# Mutating an antibody Fv against a Halobacterial output domain

The target was a Halobacterial output domain-containing protein from Haloferacales: MEASWSSGESTSLAVEILRKIARLEGDDVADLPPLGRTIDVEAVEQVAQTEGTRISFRYLGYEVVVADGQVAINDR

The starting heavy (HC) and light (LC) chains, each numbered sequentially, were: VH: QVQLVQSGAEVKKPGASVKVSCKASGYTFTSGAMHWVRQAPGQRLEWMGDINPKEGNTGYNQKFKGRVTITRDTSASTAYMELSSLRSEDTAVYYCARRVRGALDSWGQGTLVTVSS VL: DIVMTQSPLSLPVTPGEPASISCRSRQSLGNDPSNTVLAWYLQKPGQSPQLLIYKVSNRASGVPDRFSGSGSGTDFTLKISRVEAEDVGVYYCFQREQLPYTFGGGTKLEIK

Backbone model:
Amino acid sequence: MEASWSSGESTSLAVEILRKIARLEGDDVADLPPLGRTIDVEAVEQVAQTEGTRISFRYLGYEVVVADGQVAINDR
Amino acid sequence: QVQLVQSGAEVKKPGASVKVSCKASGYTFTSGAMHWVRQAPGQRLEWMGDINPKEGNTGYNQKFKGRVTITRDTSASTAYMELSSLRSEDTAVYYCARRVRGALDSWGQGTLVTVSS
Amino acid sequence: DIVMTQSPLSLPVTPGEPASISCRSRQSLGNDPSNTVLAWYLQKPGQSPQLLIYKVSNRASGVPDRFSGSGSGTDFTLKISRVEAEDVGVYYCFQREQLPYTFGGGTKLEIK
Repeated sequence: MEASWSSGESTSLAVEILRKIARLEGDDVADLPPLGRTIDVEAVEQVAQTEGTRISFRYLGYEVVVADGQVAINDR
Repeated sequence: QVQLVQSGAEVKKPGASVKVSCKASGYTFTSGAMHWVRQAPGQRLEWMGDINPKEGNTGYNQKFKGRVTITRDTSASTAYMELSSLRSEDTAVYYCARRVRGALDSWGQGTLVTVSS
Repeated sequence: DIVMTQSPLSLPVTPGEPASISCRSRQSLGNDPSNTVLAWYLQKPGQSPQLLIYKVSNRASGVPDRFSGSGSGTDFTLKISRVEAEDVGVYYCFQREQLPYTFGGGTKLEIK
């Protein structure tokens, strides 16, 4: 009911990830599973703000990489 | 309606290359990845690789590393798969398929490539 | 590579009876089915594959509700509540969790 996206933390990182994946999936962002069921979104956003950090995780069969405040989807 | 129309059957000799085309219609070509899958006679489906049609980046099955190249021409709404250094075991039907909601939702009609001496 | 093993390899069914097809991955595909990229395809004789089920349990557009999918982890099942003649063909499961993406070996459904 309360989606992970309603947490009140920086939604720009999570939204960017979901937009990129929605485009690859051919889906609407609203139809994707909550990112918070895969990762601790607040923790990832905190670490991503630190220069020189790199975090990766898999979501819907994609490798998501967050490095230096940037999001990349390595599996297309 | 979504359609993926592939180029016609090919007969090749070992060592040659083949390039199969897949023309898309009925949707925005740059939305959703395009995959290539093959099926040798009597065998299971085998994933070869895919392409993000908007950005052009690709991923490949390591089995085919160095032999498969997937490209696209966005102005023609067409994806291509080229397989080089052909061997007799590359005889198969080659399919393109569009990814929607994580799965290969729309498939081309298939292109038979026969590799024989 | 994640090996996908299907059973049975051949499944003769009387029309109107149920059918169940198993797909087992050598490695876990995750414990959350809504975030598990496991699909089922039917390849009818002489045709391209067609999508039946995506993300474990979601029916693709136009797929009759007699088809259902379930499972998590390493074990996945496709069920047909009442088999019809047009259901004949080879069924494949497919994972897109790890490269390279892999298909199961197939289950041939036949009418007795």

Every structure and binding outcome here was a prediction from a modelled interface, and none was measured.

## HC Asp50Tyr

The first mutation was in CDR-H2, where HC Asp50 only grazed the target's Asp75. The variant finished level with the starting design in the prediction. Tyrosine packed on Asp75 and hydrogen-bonded to it, yet these contacts brought no evident benefit. The starting sequence remained the working design.

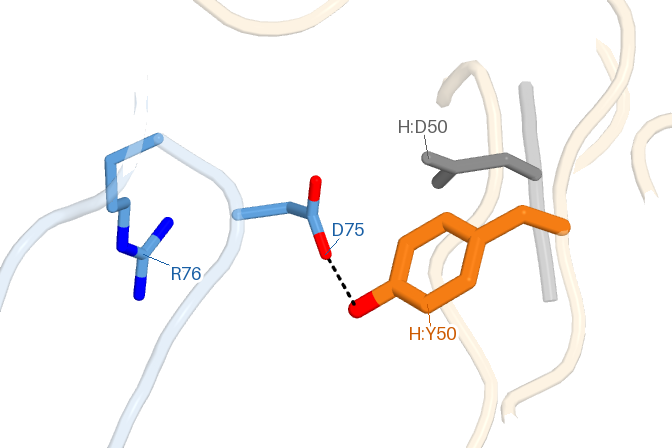
HC Asp50Tyr beside target Asp75 and Arg76, with the old side chain gray, the new one orange and the target's residues blue. The close-ups each come from a single predicted structure, whose polar contacts are dashed; a bond that most other predictions lack is treated as absent in the text.

## HC Gly32Lys/Asp50Tyr/Val100His

Here the same tyrosine came with two other mutations. HC Gly32, in CDR-H1, had a backbone-to-backbone hydrogen bond with target Arg23, while HC Val100, in CDR-H3, brushed Glu25 and Gly26.

This variant underperformed in silico, could not be placed reliably on the target and was dropped. Since tyrosine alone had been tolerated, suspicion fell on the lysine, the histidine or the combination.

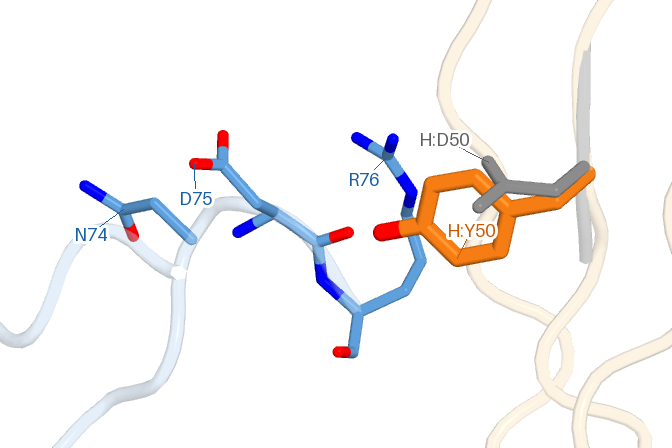
HC Asp50Tyr near target Asn74, Asp75 and Arg76, with the variant laid onto the earlier design's pose.

## HC Ser31Arg/Asn52Ile and LC Asn35Leu

HC Ser31 lay at the edge of target Arg23, and HC Asn52 packed against Leu24. In CDR-L1, LC Asn35 hydrogen-bonded to Thr38 and the Leu60 backbone.

Together the mutations were predicted to be tolerated, with no advantage, and were not kept. Arginine formed a salt bridge with target Asp28 and a hydrogen bond to the Asp27 backbone. Isoleucine stayed on Leu24, and leucine traded hydrogen bonds for packing on Pro33 and Arg37. Gains and losses may have cancelled.

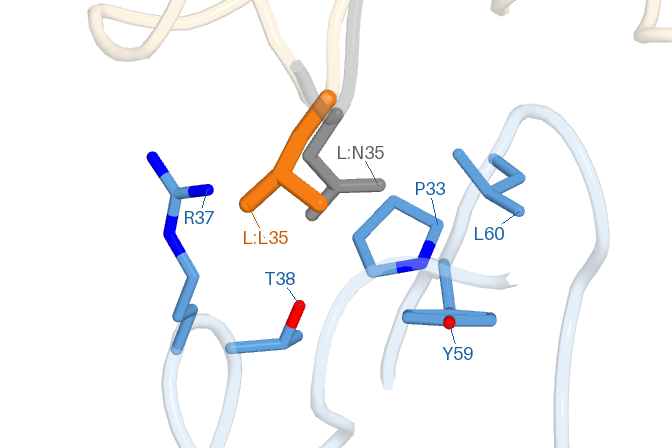
LC Asn35Leu with target Pro33, Arg37, Thr38, Tyr59 and Leu60.

## HC Gly59Val

HC Gly59, in CDR-H2, made only glancing contact with target Arg76. The valine variant was predicted to bind more tightly and became the working design.

Valine packed against target Asp75, and LC Tyr101 now did so too. A small branched side chain probably filled space that glycine had left empty beside the target's C-terminal end.

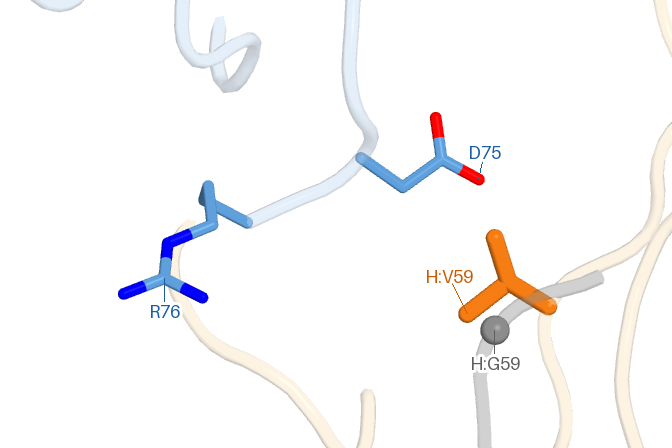
HC Gly59Val beside target Asp75 and Arg76.

## LC Ser34Thr

In CDR-L1, LC Ser34 hydrogen-bonded to Arg37, in a target helix. Threonine left the prediction essentially unchanged, so serine stayed.

The hydrogen bond survived, as suited another small hydroxyl side chain, although LC Tyr101 lost its packing on Asp75. The extra methyl group apparently offered nothing useful.

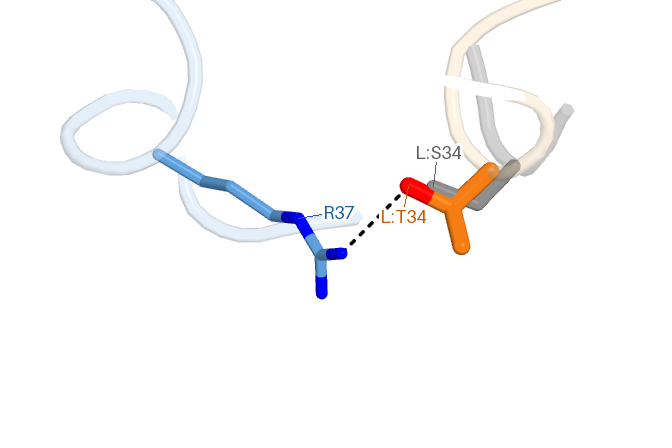
LC Ser34Thr beside target Arg37.

## HC Asn52Tyr

This mutation returned to the CDR-H2 asparagine resting on target Leu24. The variant came out far behind in the prediction and was discarded.

No dependable bound structure emerged. Isoleucine had been accommodated here, albeit alongside other mutations, so the aromatic ring may simply have been too large.

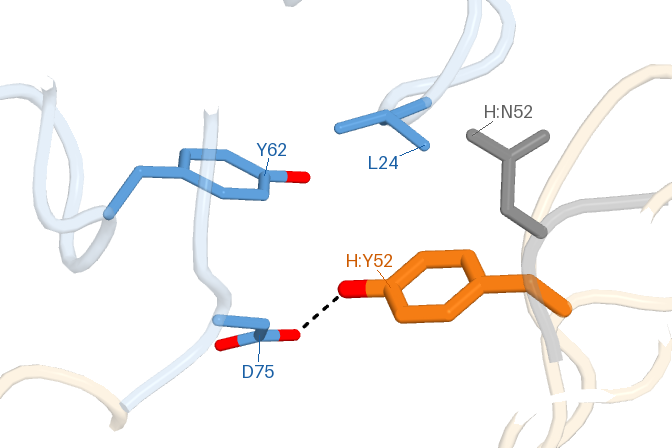
HC Asn52Tyr with target Leu24, Tyr62 and Asp75.

## HC Val100Gly

HC Val100 had only slight contact with the target's Glu25 and Gly26. Removing its side chain was predicted to be damaging and left the binding geometry uncertain, so valine was retained.

Such marginal contacts did not explain the loss. Valine may have helped shape CDR-H3, whose next residues hydrogen-bonded to Glu25 through their backbone, and glycine could have loosened that loop.

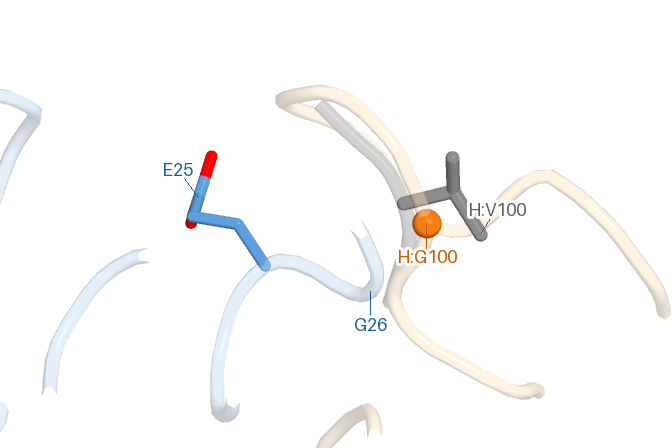
HC Val100Gly near target Glu25 and Gly26, with the variant laid onto the earlier design's pose.

## LC Glu97Val

In the working design, LC Glu97 of CDR-L3 formed a salt bridge with Arg58, on a target strand. With valine, the antibody was predicted to bind more weakly, and the mutation was rejected.

The model gave no trustworthy placement. Valine could not pair with arginine, and its branching may also have disturbed the loop's fit against the strand.

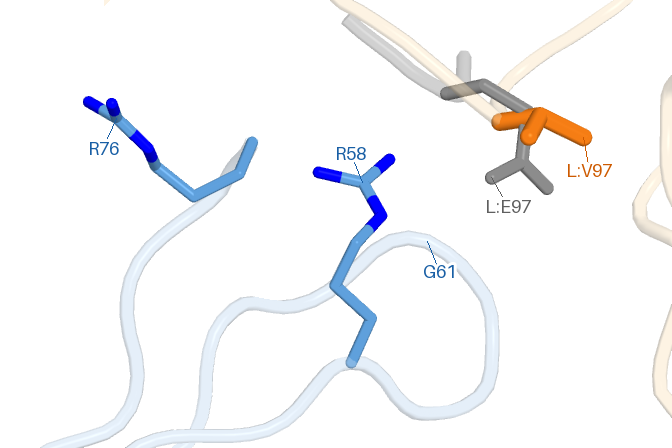
LC Glu97Val with target Arg58, Gly61 and Arg76.

## HC Ala33Glu and LC Asn35Leu/Glu97Asp

HC Ala33, in CDR-H1, shared a backbone hydrogen bond with target Leu24. LC Asn35 bonded to the Leu60 backbone, and LC Glu97 paired with Arg58.

The combination underperformed by a wide margin in silico, had no reliable pose and was set aside. Glutamate might have crowded the close approach to Leu24, or the shorter aspartate might have fallen short of Arg58, but no single mutation could be blamed.

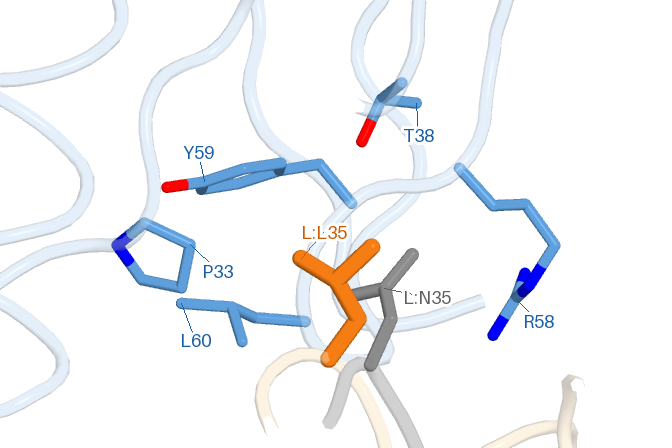
LC Asn35Leu with target Pro33, Thr38, Arg58, Tyr59 and Leu60.

## HC Val59Gly/Arg101Gly and LC Tyr101Phe

HC Val59 and LC Tyr101, the latter in CDR-L3, both packed on target Asp75, and the tyrosine also hydrogen-bonded to it. HC Arg101, in CDR-H3, bonded backbone to backbone with Glu25.

Predicted binding was much weaker, with no convincing complex, and the working design stood. Undoing the helpful valine probably contributed. The missing tyrosine hydroxyl and a more flexible CDR-H3 may have added to the cost.

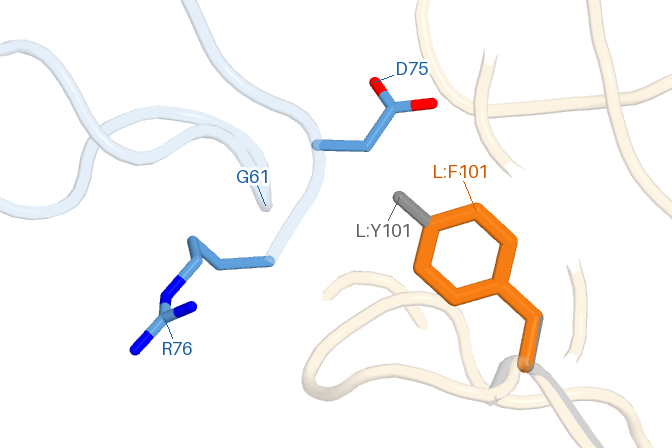
LC Tyr101Phe near target Gly61, Asp75 and Arg76, with the variant laid onto the earlier design's pose.

## LC Asn35Met

LC Asn35, with its hydrogen bond to the target's Leu60 backbone, was now mutated alone. Methionine outperformed it in silico and joined HC Val59 in the working design.

The new side chain gave up that bond and packed against target Pro33, Tyr59 and Leu60. This largely hydrophobic patch seemed to suit a flexible, nonpolar chain better than a short amide. Leucine had appeared only in combinations, so it could not be compared directly.

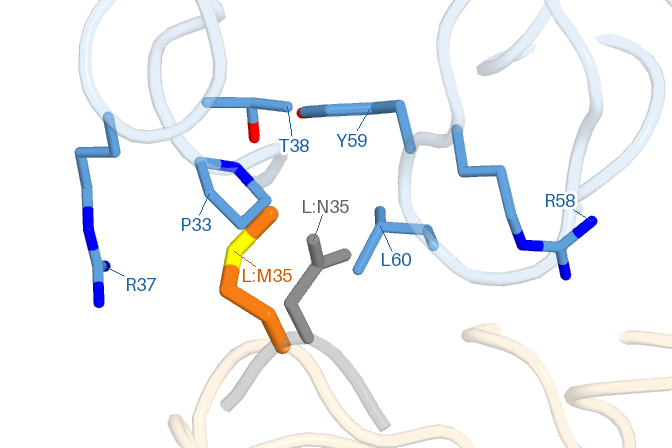
LC Asn35Met with target Pro33, Arg37, Thr38, Tyr59 and Leu60.

## HC Asn57Asp/Arg99His/Arg101Ser

HC Asn57, in CDR-H2, had no stable contact with the target. In CDR-H3, HC Arg99 packed on Glu25 and Tyr62, hydrogen-bonded to Tyr62 and formed a salt bridge with Asp75. HC Arg101 packed on Asp27 and held its backbone bond to Glu25.

The variant came out far ahead in the prediction, and all three mutations entered the working design.

HC Asp57 engaged target Arg76 through a salt bridge, packing and a backbone hydrogen bond. HC His99 packed on Leu24 and Glu25 and hydrogen-bonded to Glu25, while HC Ser101 kept the backbone bond and added a hydrogen bond to Asp27.

Neighbouring contacts shifted too. HC Asp50 exchanged an unfavorable closeness to Asp75 for a salt bridge with Arg76, HC Val59 moved from Asp75 to Arg76, and HC Ala33 packed on Leu24. The salt bridge from LC Glu97 to Arg58 disappeared, suggesting it was dispensable in this arrangement. Better charge matching around Arg76 and a closer CDR-H3 fit were plausible explanations, though the credit could not be divided.

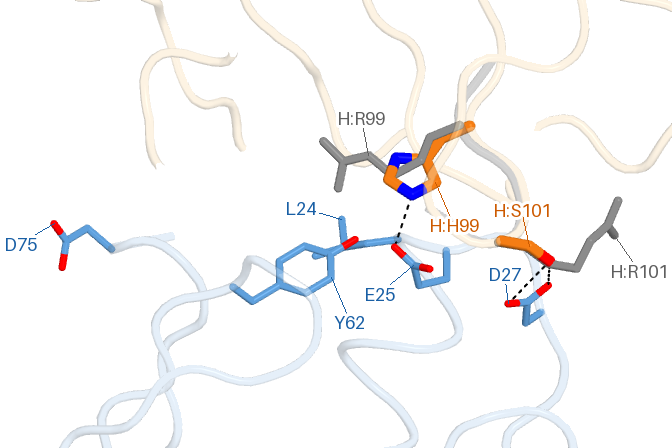
HC Arg99His/Arg101Ser with target Leu24, Glu25, Asp27, Tyr62 and Asp75.

## HC Lys54Trp

HC Lys54, in CDR-H2, packed against the similarly charged target Arg23. Tryptophan was predicted to be tolerated, without improvement, and was not carried forward.

Its ring also packed on Arg23, and HC Glu55 gained a salt bridge to that arginine. The contacts did not explain why this seemingly better chemistry made so little difference.

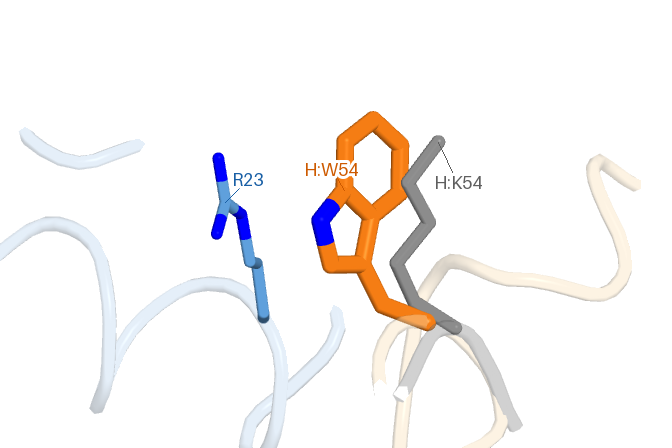
HC Lys54Trp beside target Arg23.

## HC Asp50Ile and LC Met35Gln/Tyr101Phe

By this stage HC Asp50 paired with target Arg76, LC Met35 lay against Pro33, Arg37, Tyr59 and Leu60, and LC Tyr101 hydrogen-bonded to Asn74.

The three mutations were predicted to be severely damaging and were abandoned. No credible pose was found, but each had removed a potentially useful property: a negative charge, a nonpolar side chain or a hydroxyl. Their separate costs remained unknown.

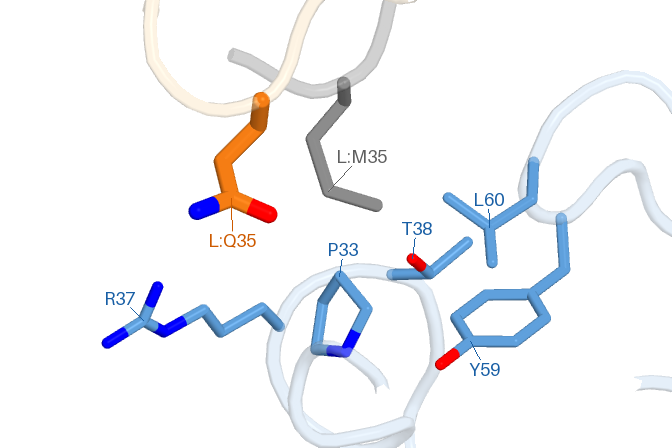
LC Met35Gln with target Pro33, Arg37, Thr38, Tyr59 and Leu60.

## HC Asn52Arg

HC Asn52 still packed on target Leu24. The arginine variant fell far behind in the prediction, without a well-defined binding mode, and asparagine stayed.

Taken with the tyrosine result, this pointed to limited room. A positive charge near the target's Lys20, Arg23 and Arg76 may have been a further liability.

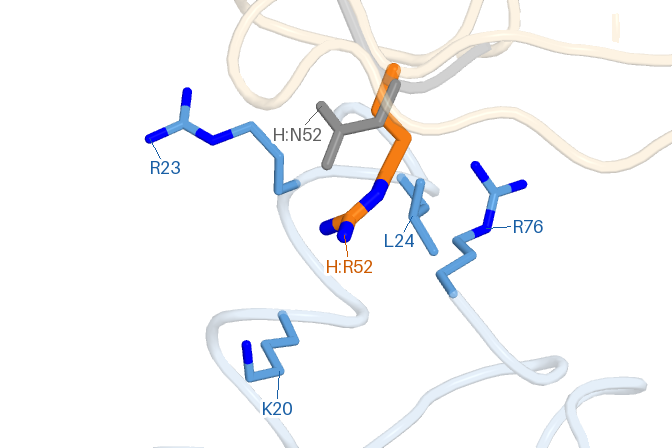
HC Asn52Arg near target Lys20, Arg23, Leu24 and Arg76, with the variant laid onto the earlier design's pose.

## HC Gly32Phe

HC Gly32 met target Arg23 backbone to backbone, near the end of a helix. Phenylalanine was predicted to bind far more weakly and was rejected.

The ring packed on Gly26, and LC Leu99 picked up Asp75, but the Arg23 bond was gone. HC Ala33 also lost its bond and packing with Leu24, and HC Asp57 lost its packing on Arg76. Bulk probably pushed CDR-H1 off the helix, which would also fit the earlier variant containing lysine here.

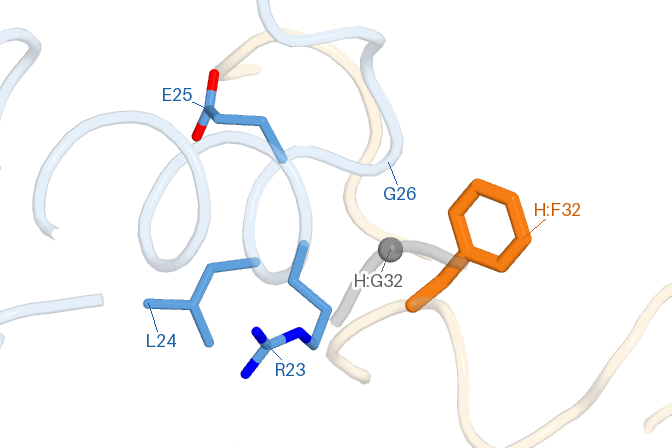
HC Gly32Phe with target Arg23, Leu24, Glu25 and Gly26.

## HC Lys54Phe

Another aromatic residue replaced HC Lys54, which rested on target Arg23. In silico, this variant performed about as well as the working design, which kept its lysine.

As with tryptophan, the packing persisted and HC Glu55 formed a salt bridge with Arg23. The position appeared to accept several large side chains without much preference.

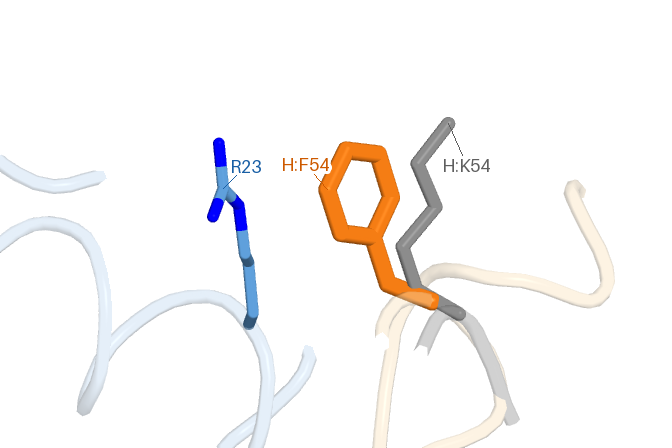
HC Lys54Phe beside target Arg23.

## HC His99Phe

HC His99 packed on target Leu24 and Glu25 and hydrogen-bonded to Glu25. Phenylalanine underperformed heavily in silico, so histidine remained.

The new ring still touched Glu25 but lost both the hydrogen bond and the Leu24 contact, and a salt bridge gained between HC Glu55 and Arg23 did not compensate. Beside this carboxylate, the position seemed to need a hydrogen-bond donor, which both histidine and the original arginine offered.

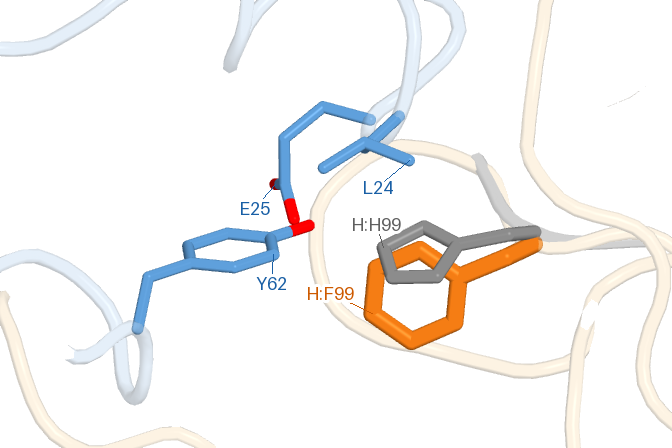
HC His99Phe with target Leu24, Glu25 and Tyr62.

## The final design

The best design overall carried HC Asn57Asp/Gly59Val/Arg99His/Arg101Ser and LC Asn35Met. It was predicted to bind far more tightly than the start, with a confidently modelled interface.

Its sequence was: VH: QVQLVQSGAEVKKPGASVKVSCKASGYTFTSGAMHWVRQAPGQRLEWMGDINPKEGDTVYNQKFKGRVTITRDTSASTAYMELSSLRSEDTAVYYCARHVSGALDSWGQGTLVTVSS VL: DIVMTQSPLSLPVTPGEPASISCRSRQSLGNDPSMTVLAWYLQKPGQSPQLLIYKVSNRASGVPDRFSGSGSGTDFTLKISRVEAEDVGVYYCFQREQLPYTFGGGTKLEIK

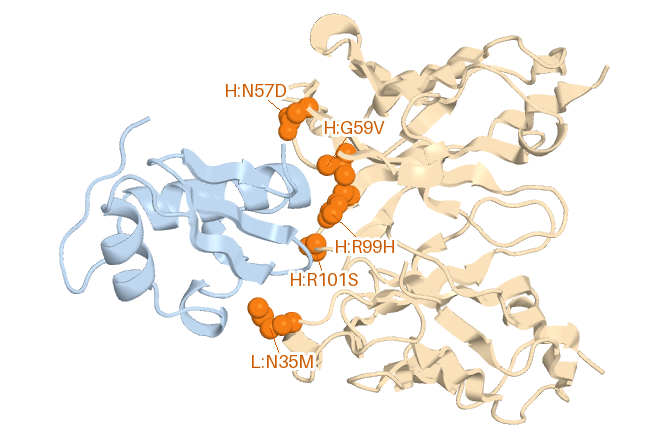
The whole final complex, with the target pale blue, the binder pale orange and side chains differing from the start as orange spheres.

## What the predictions favored

Along the target's Arg23 to Asp27, the predictions favored a close approach with backbone hydrogen bonds. That meant small residues at HC Gly32 and Ala33, a compact one at HC Asn52, and polar donors at HC His99 and Ser101, with HC Val100 retained between them. LC Arg96 supplied a positive partner for Glu25 while also contacting Leu60 and Tyr62.

Around target Arg76, the preferred arrangement combined the negative charges of HC Asp50 and Asp57 with packing from HC Val59. Nearby, the hydroxyl of LC Tyr101 met Asn74, although its value was never isolated.

On the target's Pro33, Tyr59 and Leu60 patch, the predictions favored flexible, nonpolar LC Met35, accompanied by LC Val37. Target Arg37 was matched by acidic LC Asp32 and a small hydroxyl residue at LC position 34.

The changes to avoid were bulk at HC positions 32 and 52, a purely nonpolar ring at HC 99, glycine at HC 100 and valine at LC 97. HC position 54 was permissive, and added contacts there and elsewhere did not by themselves improve predicted binding.